Q: What is the starting design, and how does it sit on its target?

A: It is a nanobody against a Nif11 domain-containing protein from Synechococcales. Every structure and outcome here is computed, and none comes from an experiment.

Target sequence: MDNHSQGNEDNLLIDRIHALSMALRSSPNLASMVRSSTNPQQIVDIAQSLNIEISIQLLRKFSSQLSAPYWPWENQNSEMRRKFFED

Starting nanobody: QVKLEESGGGLVQAGRSLRLSCAASEHLSSLVTIGWFRQAPGKERESVAVIIVDSSVISYADSVKGRFTISRDNAKKTLYLQMNSLKPEDTAVYYCAALPFDSGGKRSWGQGTQVTVSS

The predicted pose of the binder on its target:
Amino acid sequence: MDNHSQGNEDNLLIDRIHALSMALRSSPNLASMVRSSTNPQQIVDIAQSLNIEISIQLLRKFSSQLSAPYWPWENQNSEMRRKFFED
Amino acid sequence: QVKLEESGGGLVQAGRSLRLSCAASEHLSSLVTIGWFRQAPGKERESVAVIIVDSSVISYADSVKGRFTISRDNAKKTLYLQMNSLKPEDTAVYYCAALPFDSGGKRSWGQGTQVTVSS
């Protein structure tokens, strides 16, 4: 119905992923926690500790674009990334 | 396992100030984040102010910017929240919360301290 509304909502959600990424670049300890995560809820919980509201669905949606070394899938093939989000 | 104990809550008149303290059982450098959260009656718990410990980056909720100041004393293992220009809307139970290393993202929470702001 309203493409502007959907597009604006996606941009706001992308801003949250960027805020999380900025925090991870500034904090080796936070980055280490994310790198050690074994499921997406752990990353959501870490983000919540920073007052950054994201969902597993949002994280999955943009995961193929998240290639920095501290992501647990760190440019892994699509099967490894898919497995992280399924289990 | 870090233990957190809040103190300093009470009844205060609108427009006045209150300072909360949170004593931690460990040095703050052993934590990844530490901060203040609050829950008003009938509402969900919300973030107030958070410190990323190793970078010292601080984040505030929009509703408290310019009125509240988070700070810490590493030697005393204590986190503070200075709350100025208090409003009735600030009435809540205030919680200290910390994210330790190797927690899997799971925060440790204090018991909470009640702040009540009368008009």

Numbering runs sequentially along each chain, not by an antibody scheme. The binder's Val32 in CDR1 rests on the target's helical Asn29, Leu30 and Met33. In CDR2, Ile52 meets target Leu50, Ser55 meets Ser26, and Asp54 hydrogen-bonds to Ser27 and Asn29. In CDR3, Leu99 lies against target Met33 and Phe101 against Asn29.

Q: What does the binder's Gly104→Arg do in CDR3?

A: It ranks higher and becomes the reference, the design that variants are built on and compared with. Glycine only grazes target Gln42, whereas the long arginine side chain lies against it. Elsewhere, binder Thr33 gains a hydrogen bond to target Ser49 and contact with Leu50, and binder Leu99 reaches Ser49, so the benefit may be partly indirect.

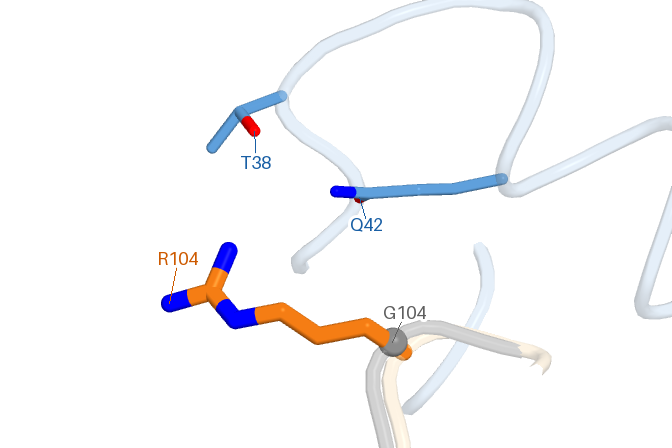
Gly104→Arg near target Thr38 and Gln42, with the old side chain gray, the new one orange and target residues blue. These views use one predicted model apiece and draw its polar contacts as dashes; only those that persist from model to model count as bonds in the text.

Q: And Thr33→Ile in CDR1?

A: This is a predicted gain, and it is carried forward. Isoleucine gives up threonine's hydrogen bond to target Ser49 but touches Leu30 as well as Ser49 and Leu50. A nonpolar side chain probably suits these leucines better than a hydroxyl does. Binder Phe101 also shifts from target Asn29 toward Ser32 and Met33.

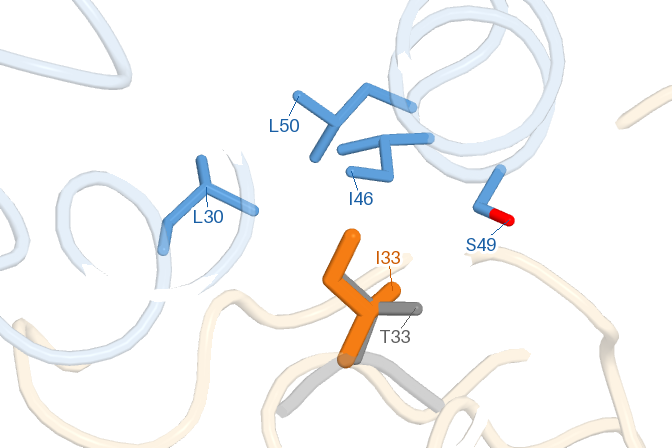
Thr33→Ile with target Leu30, Ile46, Ser49 and Leu50.

Q: How does Gly105→Ala fare in CDR3?

A: It is predicted to be harmless but no improvement, so the reference stays. Alanine's methyl group settles against target Gln42, Asp45 and Ile46, which glycine only skims. Binder Arg104 loses Gln42, perhaps cancelling any benefit.

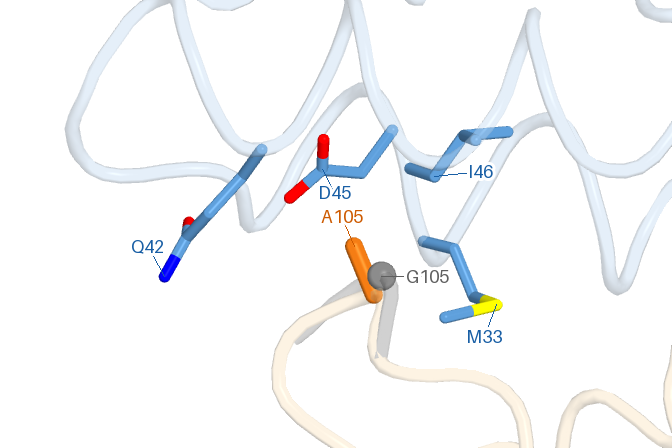
Gly105→Ala with target Met33, Gln42, Asp45 and Ile46.

Q: What about Gly105→Lys?

A: It underperforms in silico and is dropped. Lysine finds no stable contact, even with the acidic target Asp45 near the old glycine. The interface rearranges, with binder Phe37 gaining target Ser49 and Ile33 losing it, which suggests that a long side chain does not fit here.

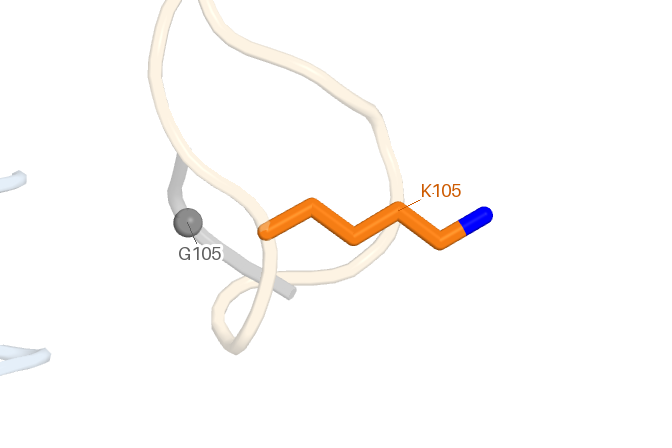
Gly105→Lys, with the old binder overlaid on the new pose and no target residue near enough to draw.

Q: What comes of Val57→Gln in CDR2?

A: The ranking is essentially unchanged, and valine stays. Glutamine hydrogen-bonds to target Ser26, which valine hardly reaches. An exposed bond like this may offer little over bonding to water.

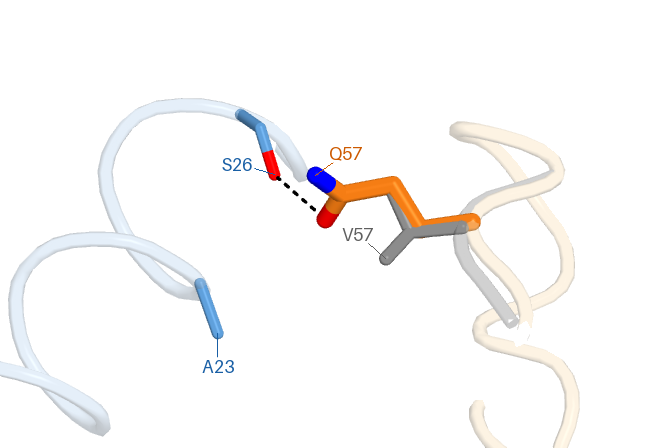
Val57→Gln with target Ala23 and Ser26.

Q: And Asp54→Met, in the same loop?

A: That is a large predicted loss, and it is discarded. Aspartate hydrogen-bonds to target Ser27 and the backbone of Asn29, while the methionine variant has no reliable pose. A short carboxylate is well suited to accepting such bonds, and a longer, nonpolar side chain probably cannot replace it.

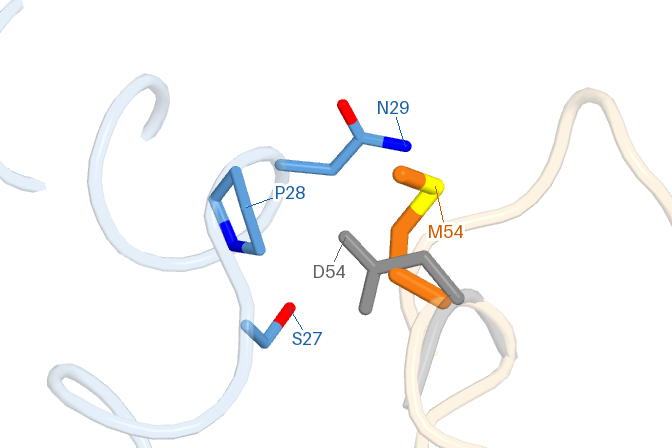
Asp54→Met overlaid on the earlier design's pose, with target Ser27, Pro28 and Asn29.

Q: What happens with Leu99→Tyr + Gly105→Pro in CDR3?

A: The pair outperforms the reference in silico and replaces it. Tyrosine keeps leucine's contacts with target Met33 and Ile46 and adds a hydrogen bond to the Ile46 backbone. Proline nestles against target Met33, Ser37, Gln42 and Ile46, and its compact ring may also stiffen the loop. Binder Ile33 gains Met33, and framework residues Phe37 and Ser47 gain contacts with target Ser49. Since the changes come together, neither can take the credit alone.

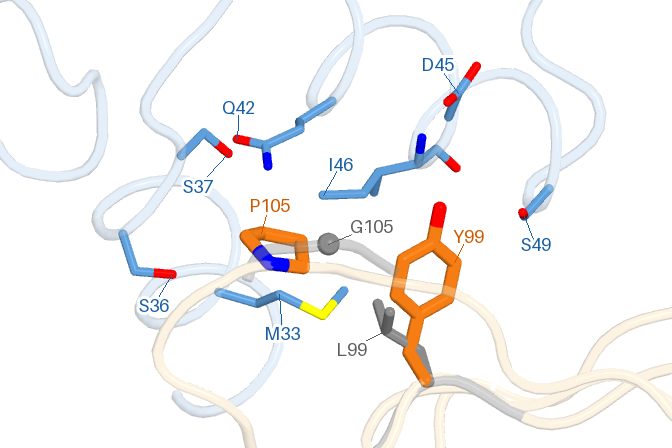
Leu99→Tyr + Gly105→Pro, with the old binder overlaid on the new pose, beside target Met33, Ser37, Gln42 and Ile46.

Q: How about Ser56→Gly + Ser59→Ile in CDR2?

A: Together they rank about level with the reference and are not kept. Binder position 56 has no lasting target contact either way. Ser59 hydrogen-bonds to target Asn51 and the Leu50 backbone, and isoleucine exchanges those bonds for nonpolar contact with Leu50. Binder Ser47 also loses a bond to Asn51.

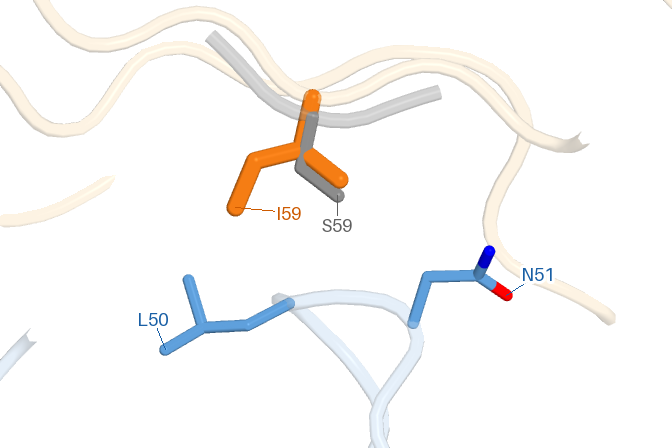
Ser59→Ile with target Leu50 and Asn51.

Q: What does Ser56→Gly do alone?

A: It is predicted to be harmless, with no gain, so serine remains. Neither residue engages the target consistently, which probably explains the indifference.

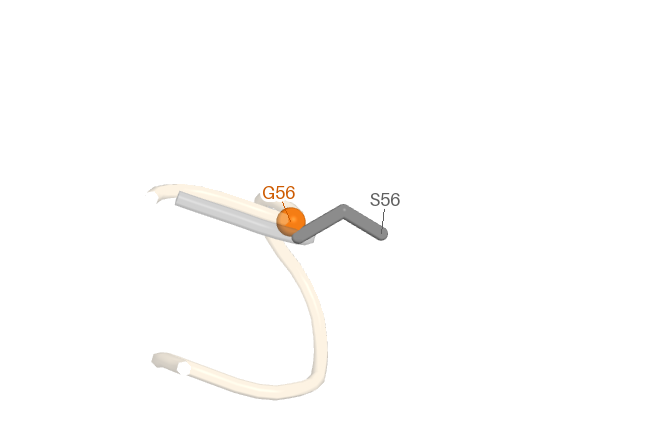
Ser56→Gly, with no target residue near enough to draw.

Q: And Val50→Glu + Asp102→Gln?

A: This variant ranks far lower and is rejected. In the reference, Val50 in CDR2 sits against target Leu50, and Asp102 in CDR3 only brushes Ser36. The variant yields no trustworthy pose. Pressing a charge against leucine is a plausible cause, but the two changes are not separated.

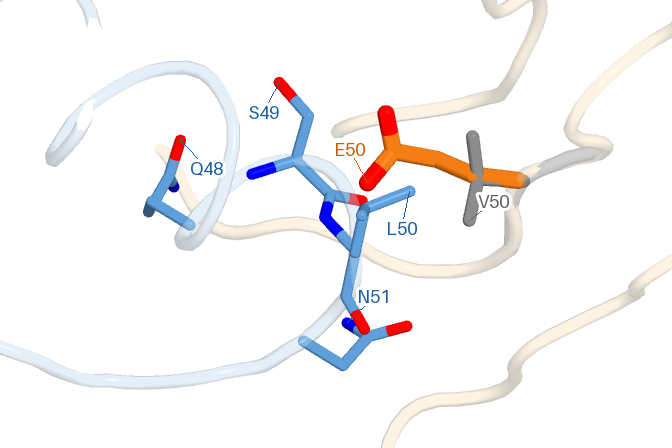
Val50→Glu overlaid on the earlier design's pose, with target Gln48, Ser49, Leu50 and Asn51.

Q: What about Ser59→Ile by itself?

A: It brings neither a predicted gain nor a loss, and the reference stands. Again, hydrogen bonds to target Asn51 and the Leu50 backbone give way to packing against Leu50, apparently an even trade.

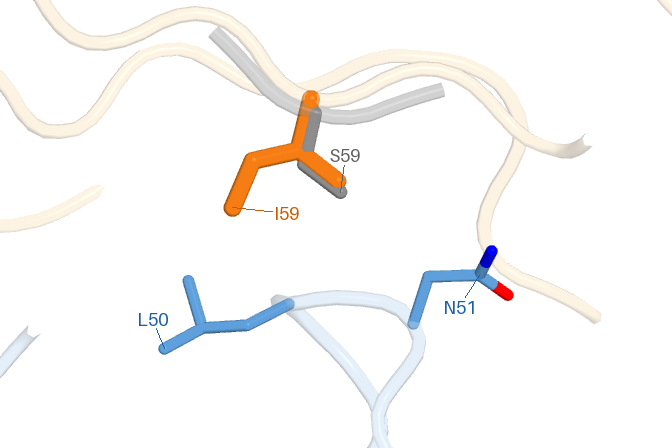
Ser59→Ile alone, beside target Leu50 and Asn51.

Q: How does Ser55→Asn do in CDR2?

A: It ranks about the same and is not adopted. Serine lies at the fringe of target Ser26 and Ser27, while asparagine bonds to both the side chain and backbone of Ser26. However, binder Ile52 loses target Leu30 and Asp54 loses a bond to Asn29, which may offset the additions.

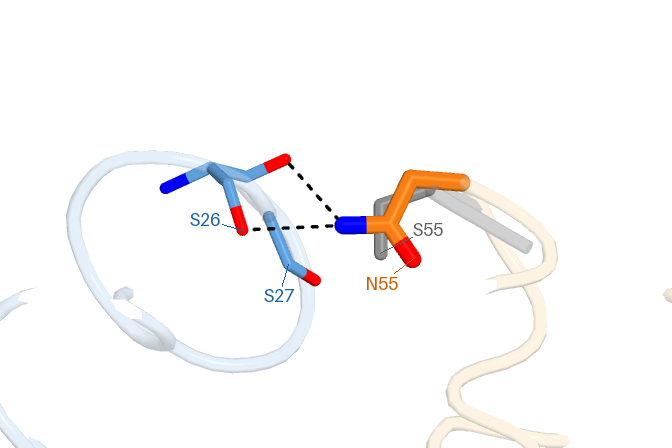
Ser55→Asn with target Ser26 and Ser27.

Q: And Tyr99→Asn in CDR3?

A: It is expected to hurt, so tyrosine stays. The smaller, polar asparagine still touches target Met33 but loses both the packing and the backbone bond at Ile46. A salt bridge from binder Arg107 to target Asp45 also disappears. This nonpolar patch seems to need a larger side chain to cover it.

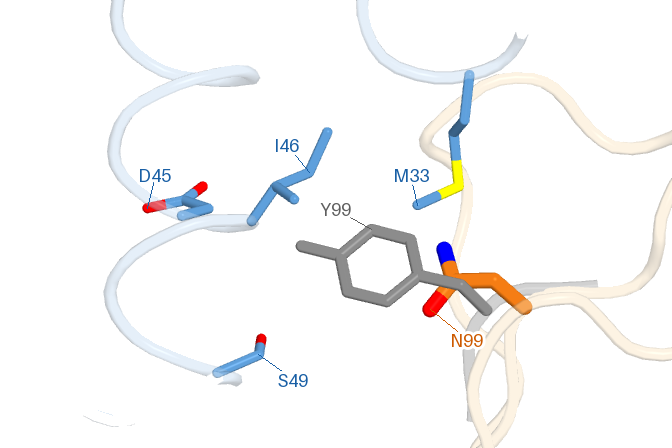
Tyr99→Asn with target Met33, Asp45, Ile46 and Ser49.

Q: What does Pro105→Leu do?

A: It ranks lower, and proline is retained. Leucine holds none of proline's contacts with target Met33, Ser37, Gln42 and Ile46. Binder Tyr99 loses its bond to Ile46, and Arg107 its links to Asp45 and Gln48. Taken with the alanine and lysine variants, this suggests that compactness matters more here than hydrophobicity.

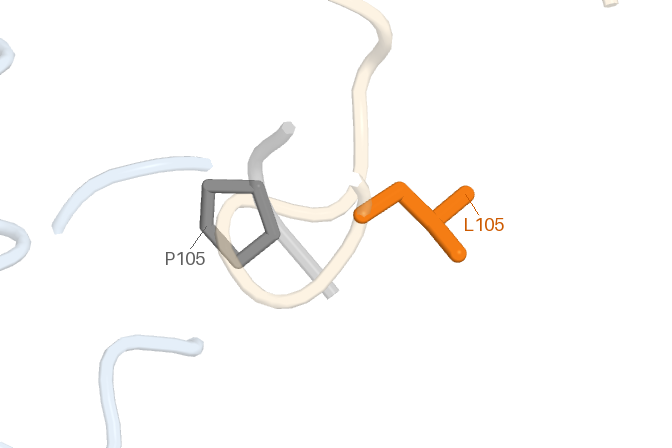
Pro105→Leu, with the old binder overlaid on the new pose and no target residue near enough to draw.

Q: How does Arg107→Tyr fare in CDR3?

A: It is predicted to be very harmful and is not kept. Arginine forms a salt bridge with target Asp45 and hydrogen-bonds to Gln48 and Ser49, whereas tyrosine engages only Ser49. Binder Ile33 and Pro105 also lose target Met33, and Tyr99 loses its bond to Ile46. The charge pairing probably helps seat the whole loop.

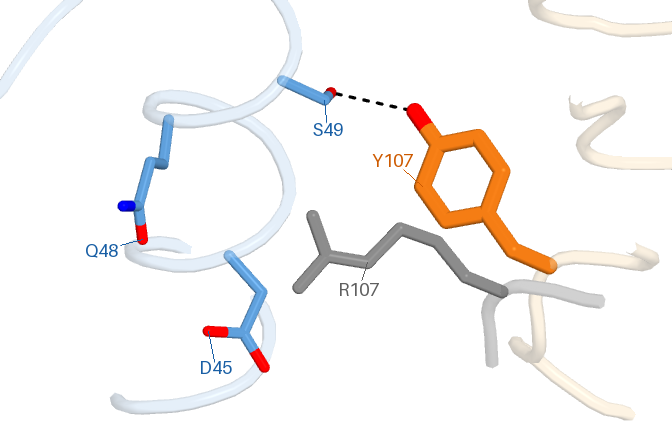
Arg107→Tyr with target Asp45, Gln48 and Ser49.

Q: And Phe101→Thr, also in CDR3?

A: It is expected neither to help nor to hurt, and phenylalanine stays. The ring rests on target Asn29, which threonine scarcely reaches, and binder Asp54 loses a bond to that residue. Aromatic contact with this polar side chain seems to contribute little.

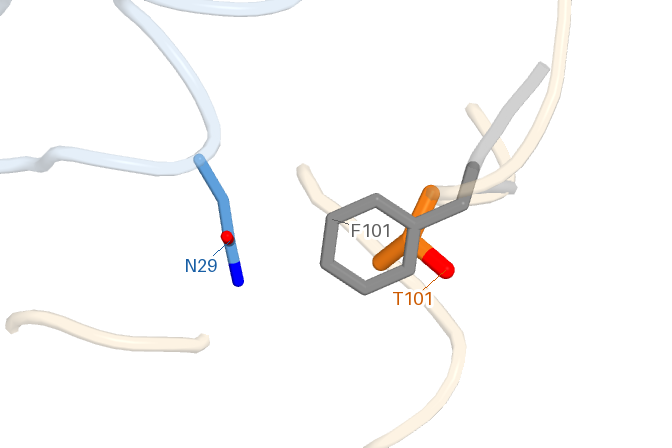
Phe101→Thr with target Asn29.

Q: What about Ser59→Thr in CDR2?

A: It ranks level with the reference, which stays as it is. Threonine loses serine's bonds to target Asn51 and the Leu50 backbone and only skims that stretch, while binder Val50 loses Leu50. The contacts do not explain why this costs nothing, though position 59 also tolerates isoleucine.

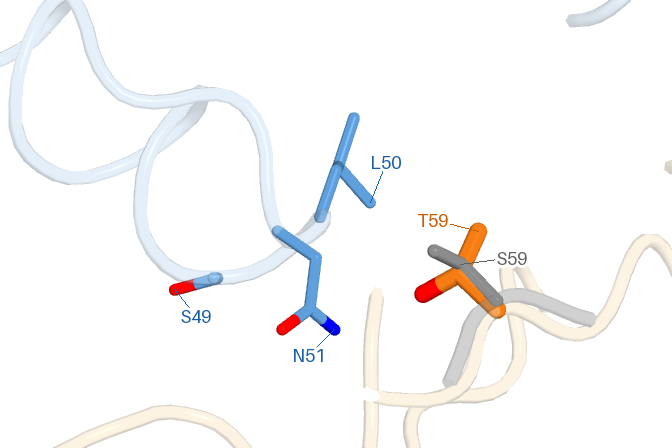
Ser59→Thr with target Ser49, Leu50 and Asn51.

Q: Which design is best overall?

A: The one carrying Thr33→Ile + Leu99→Tyr + Gly104→Arg + Gly105→Pro. It ranks far higher than the start, and its interface is modelled with confidence.

Final nanobody: QVKLEESGGGLVQAGRSLRLSCAASEHLSSLVIIGWFRQAPGKERESVAVIIVDSSVISYADSVKGRFTISRDNAKKTLYLQMNSLKPEDTAVYYCAAYPFDSRPKRSWGQGTQVTVSS

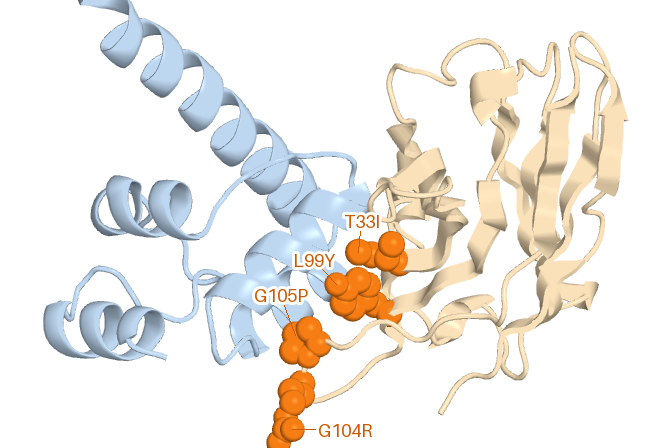
The final complex, with the target pale blue, the binder pale orange and side chains that differ from the start as orange spheres.

Q: What does this target want from a binder?

A: The predictions favor nonpolar cover over the target's Leu30, Met33, Ile46 and Leu50. The binder supplies it with Val32, Ile33, Val50 and Ile52, a large side chain such as tyrosine at 99, and a compact one such as proline at 105. They also favor polar anchors on either side: binder Asp54 for target Ser27 and Asn29, and binder Arg107 for target Asp45, Gln48 and Ser49. Binder Phe37 and Ser47 add framework contact around target Ser49. Arg104 is a predicted gain when introduced, although it has no steady contact in the final model.

Binder positions 55, 56, 57, 59 and 101 tolerate the changes tried, and extra hydrogen bonds to target Ser26 bring no predicted benefit. The predictions argue against bulky side chains at 105, a small polar one at 99, removing the charged anchors at 54 and 107 and, less certainly, placing a charge at binder position 50.